Designing a nanobody against the UPF0250 protein OLMES_4130

The target is OLMES_4130, a bacterial protein of the UPF0250 family. Its sequence, possibly a single domain of the protein, is: MSQPEAPKIEFPCDYPIKIIGDAAPDFKDFVVRVLTKHAPDLDHGKITMNSSRNGKFLSVRVTIVATGKPQLEALFEDLKSSGRVHMVL

The binder is a nanobody of 119 residues, starting as: QVQLQESGGGLVQAGGSLRLSCAASGFTSSNIGDGWYRQAPGKEREFVAWINFLGDTFYADSVKGRFTISRDNAKNTVYLQMNSLKPEDTAVYYCARYVLRRGRAYDYWGQGTQVTVSS

In silico complex, binder last:
Amino acid sequence: MSQPEAPKIEFPCDYPIKIIGDAAPDFKDFVVRVLTKHAPDLDHGKITMNSSRNGKFLSVRVTIVATGKPQLEALFEDLKSSGRVHMVL
Amino acid sequence: QVQLQESGGGLVQAGGSLRLSCAASGFTSSNIGDGWYRQAPGKEREFVAWINFLGDTFYADSVKGRFTISRDNAKNTVYLQMNSLKPEDTAVYYCARYVLRRGRAYDYWGQGTQVTVSS
């Protein structure tokens, strides 16, 4: 089987991000604060949140304008270092 | 046509190891992450492991320290090394890929590979 070339992400781009963490009343507010720090033109009206079936986890979905790998690295590290986030897509 | 194909499943005794592979083909969109989910009989599909395009890895608490996700971009293949297997790891394991296409995210799923851990 021939290997296809992996497509590269071209910046800037609309980057759909999903953040999953422990359910808490302030989880959305926490995520929005971190996102706004790294992507300040975030459209807050397009943020959605879903809970897991058993209520233990929340996911926040939003599309940000990603400006490059360094911005995404800083964002993901900020989210992970909180100890509240289990996965960032 | 895009495809994710899992392999490496099978029957193994508790304490054993398996390595799952997920070969991707036909993708022309930007790959932003790959991962593994599993579904045991009578249970909902649950997250196991994820690797994003930056190389960050994430694991379910139930598998931390026992499972390792890795990726070989040249082979367009994602691996799940499963060590210290337990009967509760018995499930169908699904590979998933998250891609960015025309400013939108799409997730793709493989057909699954059975892992059975006997006591």

The site on the target spans a loop around Ile9, strand residues including Tyr15, Pro16 and His86 to Leu89, and a helical face where Leu72 and Phe76 lie among lysines and glutamates. Numbering runs sequentially along each chain, without an antibody scheme. All structures and outcomes here are predicted by computation, and none is measured.

Each round adds mutations to the best design so far, called the reference. The mutations come in pairs, so one partner's share of an outcome can only be inferred.

The first round, S30A with W50R, scores far below the starting design. The binder's Ser30, in CDR1, hydrogen bonds to the backbone of target Lys8, and its Trp50, in CDR2, lies against target Met87 and Leu89. The variant has no reliable placement, plausibly because it loses a hydroxyl and brings a charge to a greasy patch.

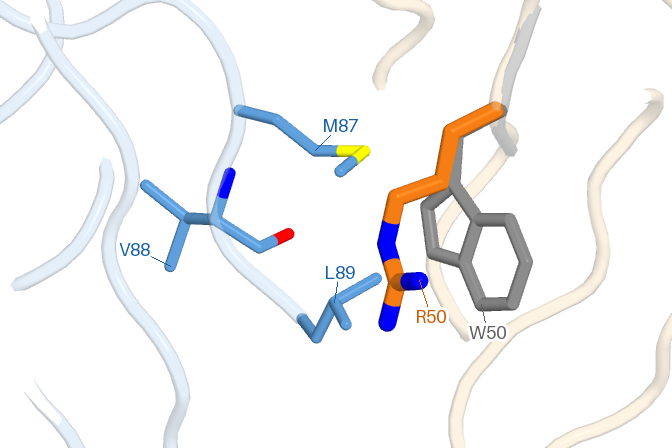
W50R laid onto the earlier pose, with the old side chain gray, the new one orange, and target Met87, Val88 and Leu89 blue. In every panel, a dashed line is a polar contact in that particular model; the text goes by what most predictions agree on, which may be fewer bonds.

Round two, S29D with F53Q, also scores far below the reference. Binder Ser29 only grazes target Pro7, but Phe53 in CDR2 nestles among target Ile9, Tyr15, Lys69 and Leu72. No convincing complex emerges, and a polar amide is probably a poor substitute for the ring in that largely nonpolar spot.

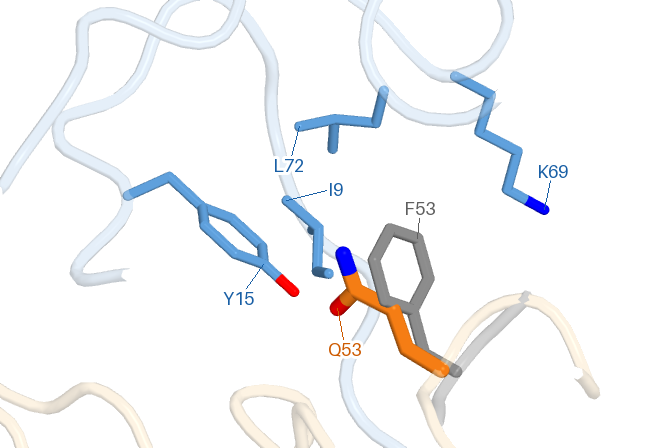
F53Q laid onto the earlier pose, beside target Ile9, Tyr15, Lys69 and Leu72.

F53H and L100D, in round three, score far below the reference. Histidine keeps a ring at binder position 53 but is smaller and more polar, while aspartate replaces a CDR3 leucine resting on target Pro16. Making both contacts more polar may be why the binding pose becomes uncertain.

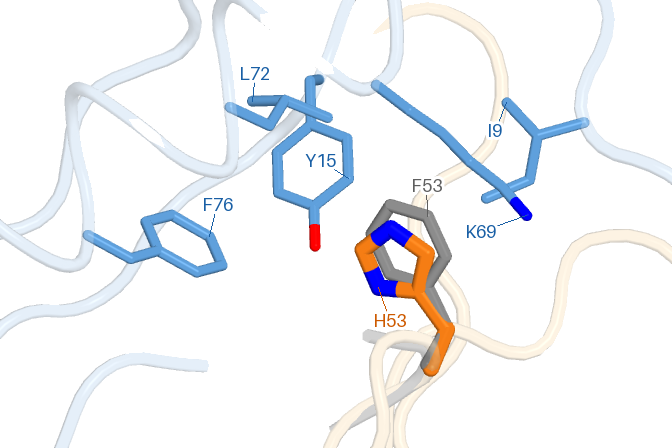
F53H laid onto the earlier pose, among target Ile9, Tyr15, Leu72 and Phe76.

Round four pairs S29T with A105L and scores below the reference. Binder Ser29 is peripheral, whereas Ala105 in CDR3 sits directly against target Pro16. Leucine may be too bulky there, though the modelled complex is too uncertain to show it.

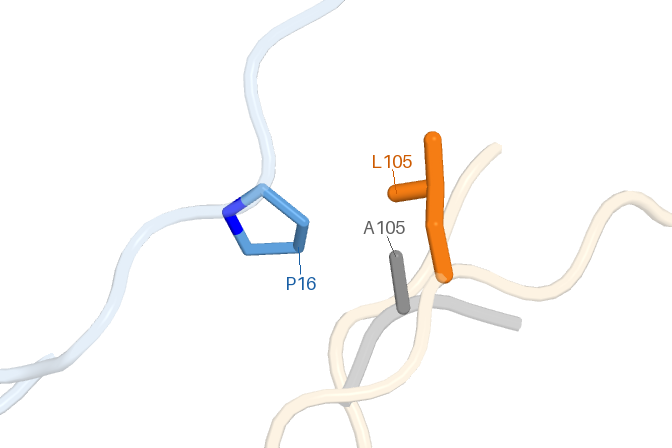
A105L beside target Pro16.

With S30Y and L54G, round five scores below the reference. Tyrosine replaces the serine that bonds to target Lys8, and glycine removes a CDR2 side chain lying across target Lys69, Leu72, Glu73 and Phe76. The nanobody has no dependable placement, perhaps because that helical surface loses its cover.

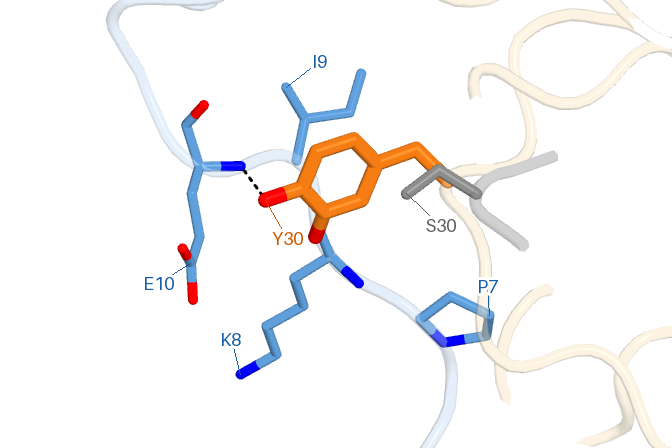
S30Y near target Pro7, Lys8, Ile9 and Glu10.

Round six tries S30F and F53I, which score far below the reference. Phenylalanine cannot supply the serine's side-chain hydrogen bond, and isoleucine puts a branch close to the backbone where a flat ring meets target Ile9 and Tyr15. Either could matter, and the prediction offers no trustworthy contacts to decide.

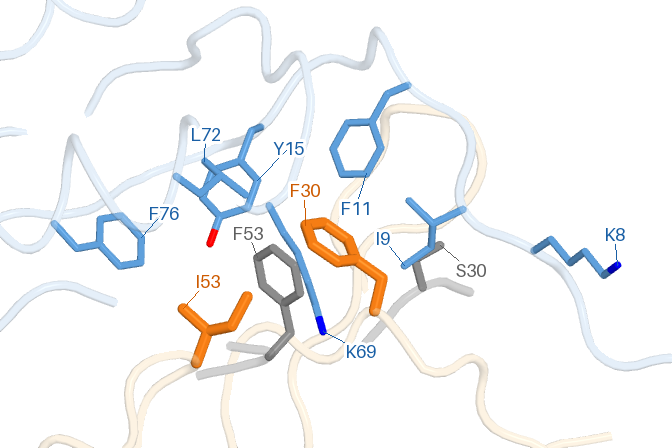
F53I and S30F with target Lys8, Ile9, Tyr15 and Leu72.

Round seven brings F53L and D56F, and scores above the reference. Binder Leu53 keeps target Ile9 and Tyr15, trading Lys69 and Leu72 for Phe76. At binder position 56, a salt bridge to target Lys80 gives way to a ring lying against Glu73, Phe76 and Glu77 on the helix.

Both new side chains reach target Phe76, suggesting that covering this aromatic residue is worth more than the salt bridge. Removing a negative charge near two glutamates may also help. Elsewhere, the backbone of binder Thr57 gains a hydrogen bond to target Lys80, while binder Ile32 eases away from target Tyr15. Both mutations carry forward into the new reference.

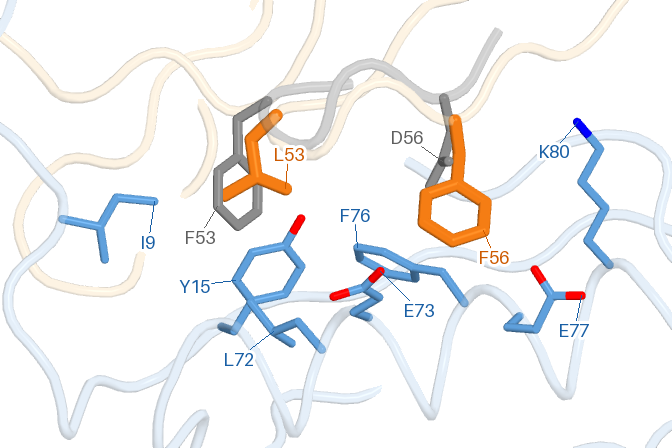
F53L and D56F with target Ile9, Tyr15, Glu73, Phe76, Glu77 and Lys80.

In round eight, F56V and G103N score far below this reference. Valine has much less reach than the ring that spans the target helix, and Gly103 in CDR3 only brushes target Asp14 and Pro16. The pose is unresolved, but lost helix coverage and lost loop flexibility are both plausible causes.

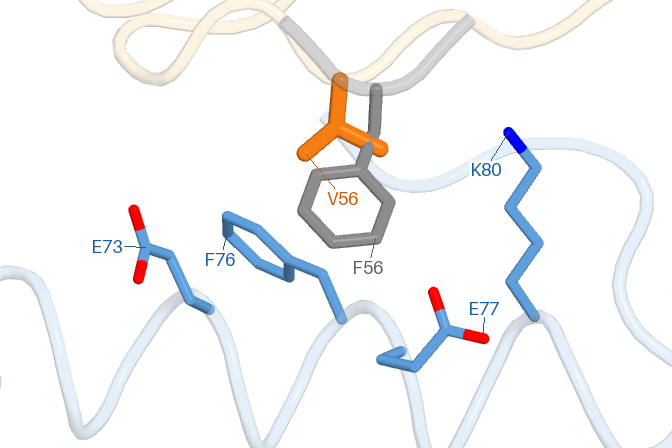
F56V facing target Glu73, Phe76, Glu77 and Lys80.

L54R and F58W make up round nine, scoring far below the reference. Arginine brings a positive charge to where leucine touches target Lys69 and Leu72. Tryptophan enlarges a CDR2 ring already fitted against target Lys80, His86, Met87 and Val88. Repulsion or crowding could explain the lack of a clear binding mode.

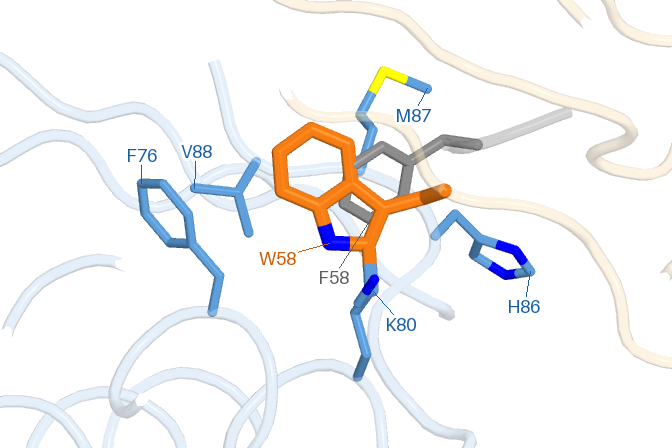
F58W beside target Lys80, His86, Met87 and Val88.

Round ten, F56N with G103E, scores far below the reference. A small polar amide replaces the ring on target Phe76, and a negative charge arrives near target Asp14. Both seem unfavorable, although the variant cannot be placed with any certainty.

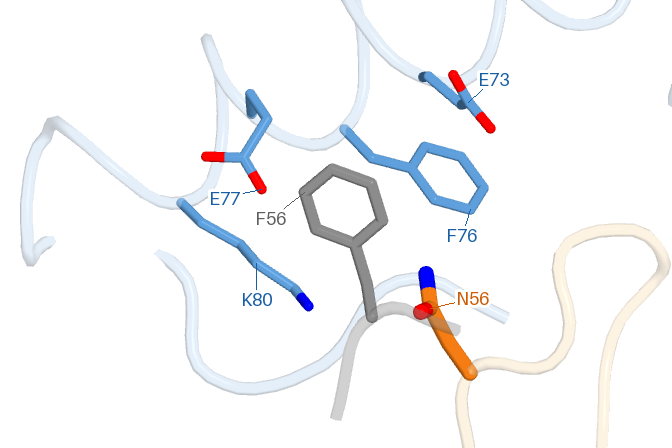
F56N with target Glu73, Phe76, Glu77 and Lys80.

Round eleven combines F56Y with L100F and scores far below the reference. Tyrosine adds just a hydroxyl to the ring on the target helix, while phenylalanine enlarges the side chain next to target Pro16. With no reliable complex to inspect, it is unclear which change is poorly tolerated.

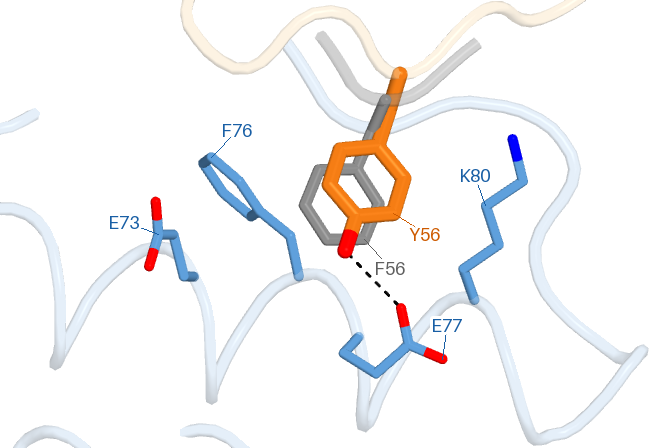
F56Y alongside target Glu73, Phe76, Glu77 and Lys80.

I32W and F58L, in round twelve, score far below the reference. Binder Ile32 lightly touches target Ile9 and Tyr15, and tryptophan demands much more room. Leucine offers less surface than phenylalanine to the target strand around Met87. The placement becomes doubtful, possibly through a poorer fit at either spot.

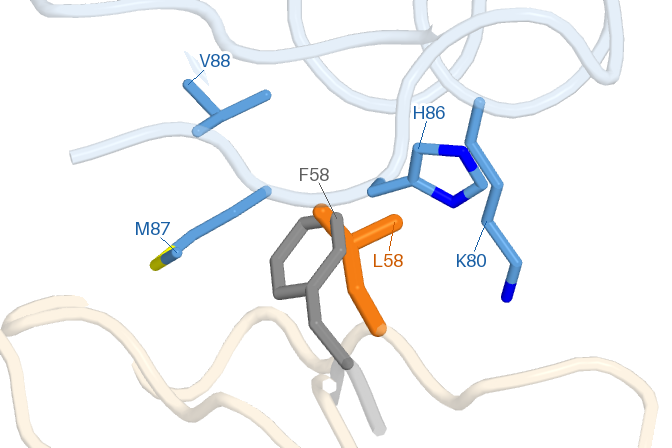
F58L near target Lys80, His86, Met87 and Val88.

Round thirteen tries Y98R and D107I, both in CDR3, and scores above the reference. Binder Tyr98 simply leans on target Leu89. Arginine keeps that contact and adds hydrogen bonds to the backbone of target Pro16 and Leu89, a job that suits its long stem and donor-rich tip.

Binder position 107 has no lasting target contact before or after, so the arginine is the likelier contributor, though it is not tested alone. Binder Ile32 also settles back onto target Tyr15, and binder Ala105 gains firm contact with target Pro16. This design becomes the reference, keeping both mutations.

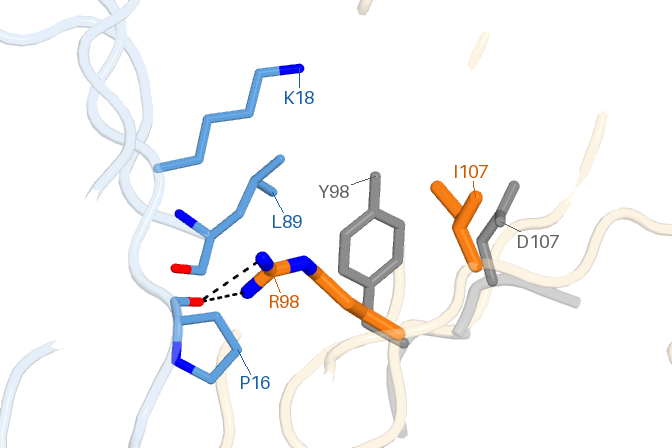
Y98R and D107I with target Pro16, Lys18 and Leu89.

In round fourteen, G26L and R97L score below the updated reference. Neither binder position, one in CDR1 and one in CDR3, steadily touches the target in either design, so the contacts do not explain the drop.

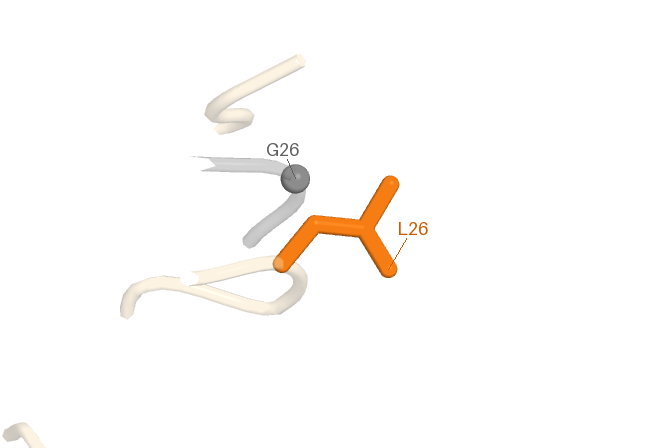
G26L, with no target residue close enough to draw.

Round fifteen, L53I with F56V, scores below the reference. Binder Ile53 holds on to target Ile9 but loses Tyr15 and Phe76. Binder Val56 merely skims target Phe76 and Lys80, where phenylalanine lies along the helix. Both replacements branch near the backbone and appear to lack the reach this surface needs.

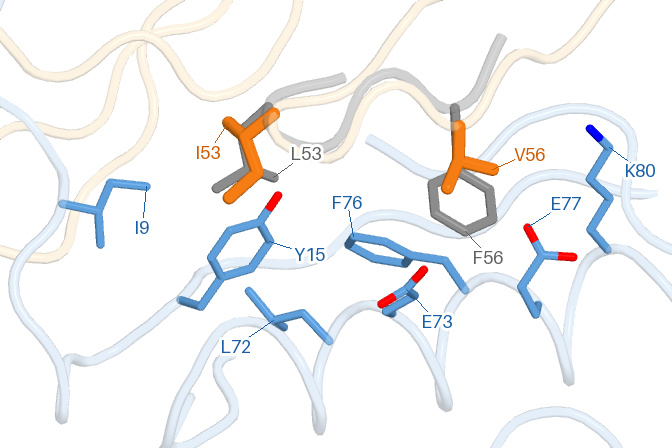
F56V and L53I with target Ile9, Tyr15, Phe76 and Lys80.

N52Y and L54A follow in round sixteen and score far below the reference. Binder Asn52 sits against target Phe76, where tyrosine may be too large, and alanine trims away most of the leucine that covers the neighboring helix surface. The prediction finds no convincing arrangement for the pair of proteins.

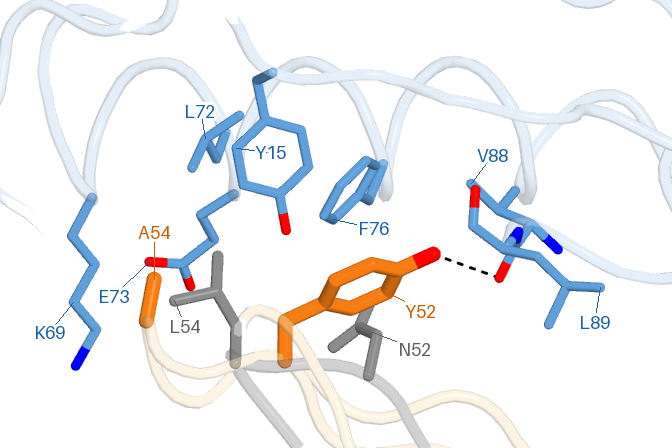
L54A and N52Y near target Lys69, Leu72, Glu73 and Phe76.

Round seventeen introduces S30W and F58M, scoring far below the reference. Binder Ser30 bonds to the backbone of target Pro7 and Lys8 and touches Ile9. Tryptophan spreads over target Pro7 to Glu10 and Cys13, but keeps only the bond to Lys8. Binder Met58 retains the target strand and loses Lys80.

Binder Trp50 also parts from target Met87, and binder Leu53 from target Phe76. Wider contact at the edge apparently fails to make up for a loosened center.

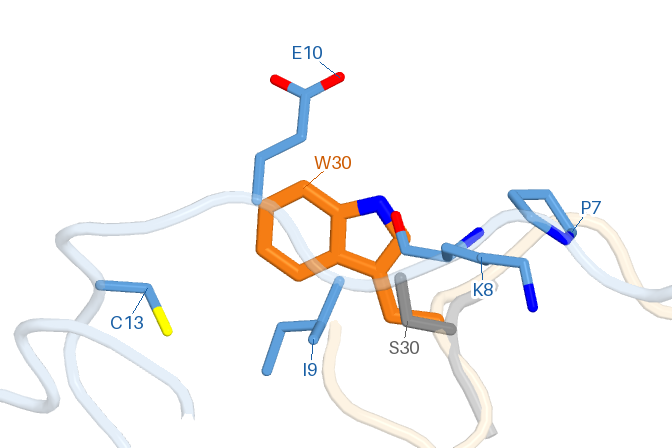
S30W against target Pro7, Lys8, Ile9, Glu10 and Cys13.

With L100R and A105F, round eighteen scores far below the reference. Binder Leu100 touches target Ile9 and Pro16, whereas arginine meets Cys13 instead. Binder Phe105 keeps target Pro16 and adds Tyr15, but binder Leu53 loses target Phe76. The larger CDR3 residues may shift the nanobody enough to disturb CDR2.

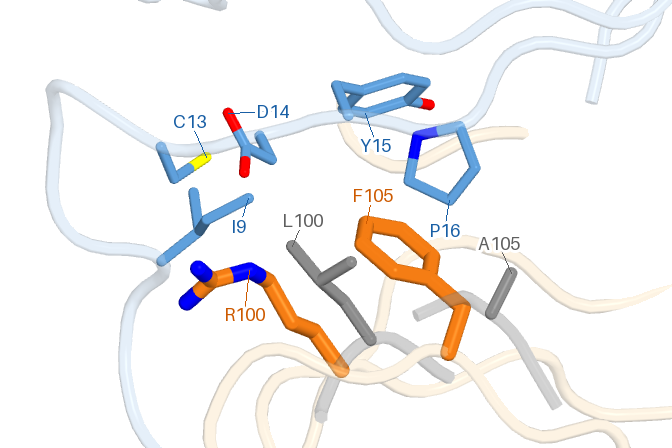
L100R and A105F with target Ile9, Cys13, Tyr15 and Pro16.

Round nineteen, L53D with R98K, scores far below the reference. Aspartate hydrogen bonds to target Tyr15 but gives up leucine's nonpolar contacts, probably a costly trade for a charged group that prefers water. Lysine preserves the interactions with target Leu89 but not the bond to Pro16. Binder Trp50 also loses target Met87, and binder Leu100 loses target Ile9.

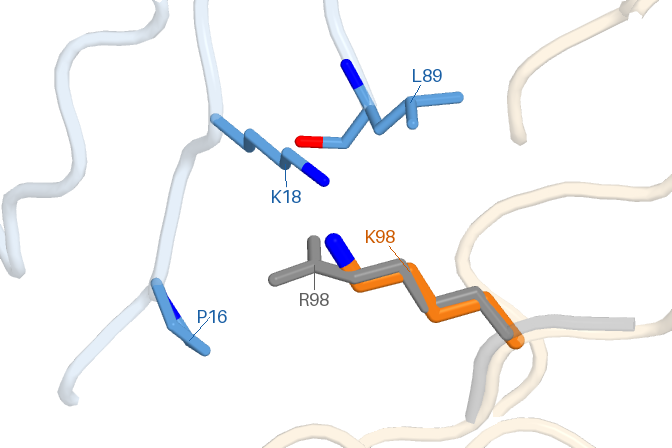
R98K beside target Pro16, Lys18 and Leu89.

The best design overall comes from round thirteen and carries F53L, D56F, Y98R and D107I. It scores far above the start, and its interface is predicted with confidence. Its sequence is: QVQLQESGGGLVQAGGSLRLSCAASGFTSSNIGDGWYRQAPGKEREFVAWINLLGFTFYADSVKGRFTISRDNAKNTVYLQMNSLKPEDTAVYYCARRVLRRGRAYIYWGQGTQVTVSS

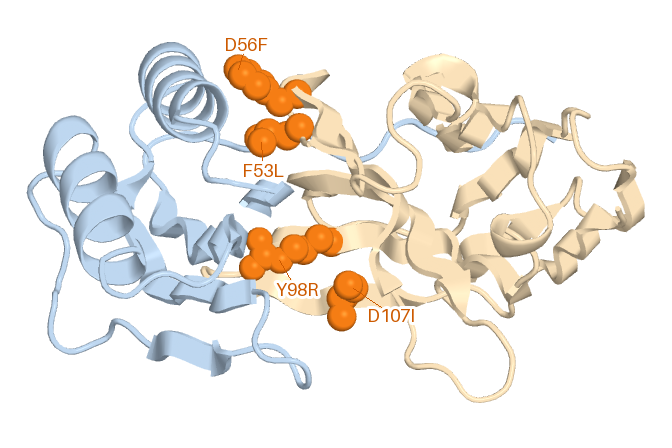
The whole final complex, with the target pale blue, the binder pale orange and the side chains that differ from the start as orange spheres.

Against this target, the predictions favor a mostly hydrophobic CDR2 gathered around target Phe76. On the binder, that means Leu53 reaching across to target Ile9 and Tyr15, Leu54 and Phe56 along the helix, and a compact Asn52. The binder's aromatic Phe47, Trp50 and Phe58 cover the strand around target Met87, while its Leu100 and small Ala105 meet target Pro16.

The favored polar contacts surround that core. Binder Ser30 and Arg98 hydrogen bond to the target's backbone, the backbone of binder Thr57 meets target Lys80, and framework Glu44 forms a salt bridge with target Arg53.

Bearing in mind that every mutation has a partner, the predictions disfavor polar or charged replacements at binder positions 50, 53, 54 and 100, isoleucine at 53, shrinking Leu54 or Phe56, replacing Phe58, and extra bulk at 30 or 105. They favor side chains that keep the nonpolar center closely fitted, even over larger ones that touch more of the target.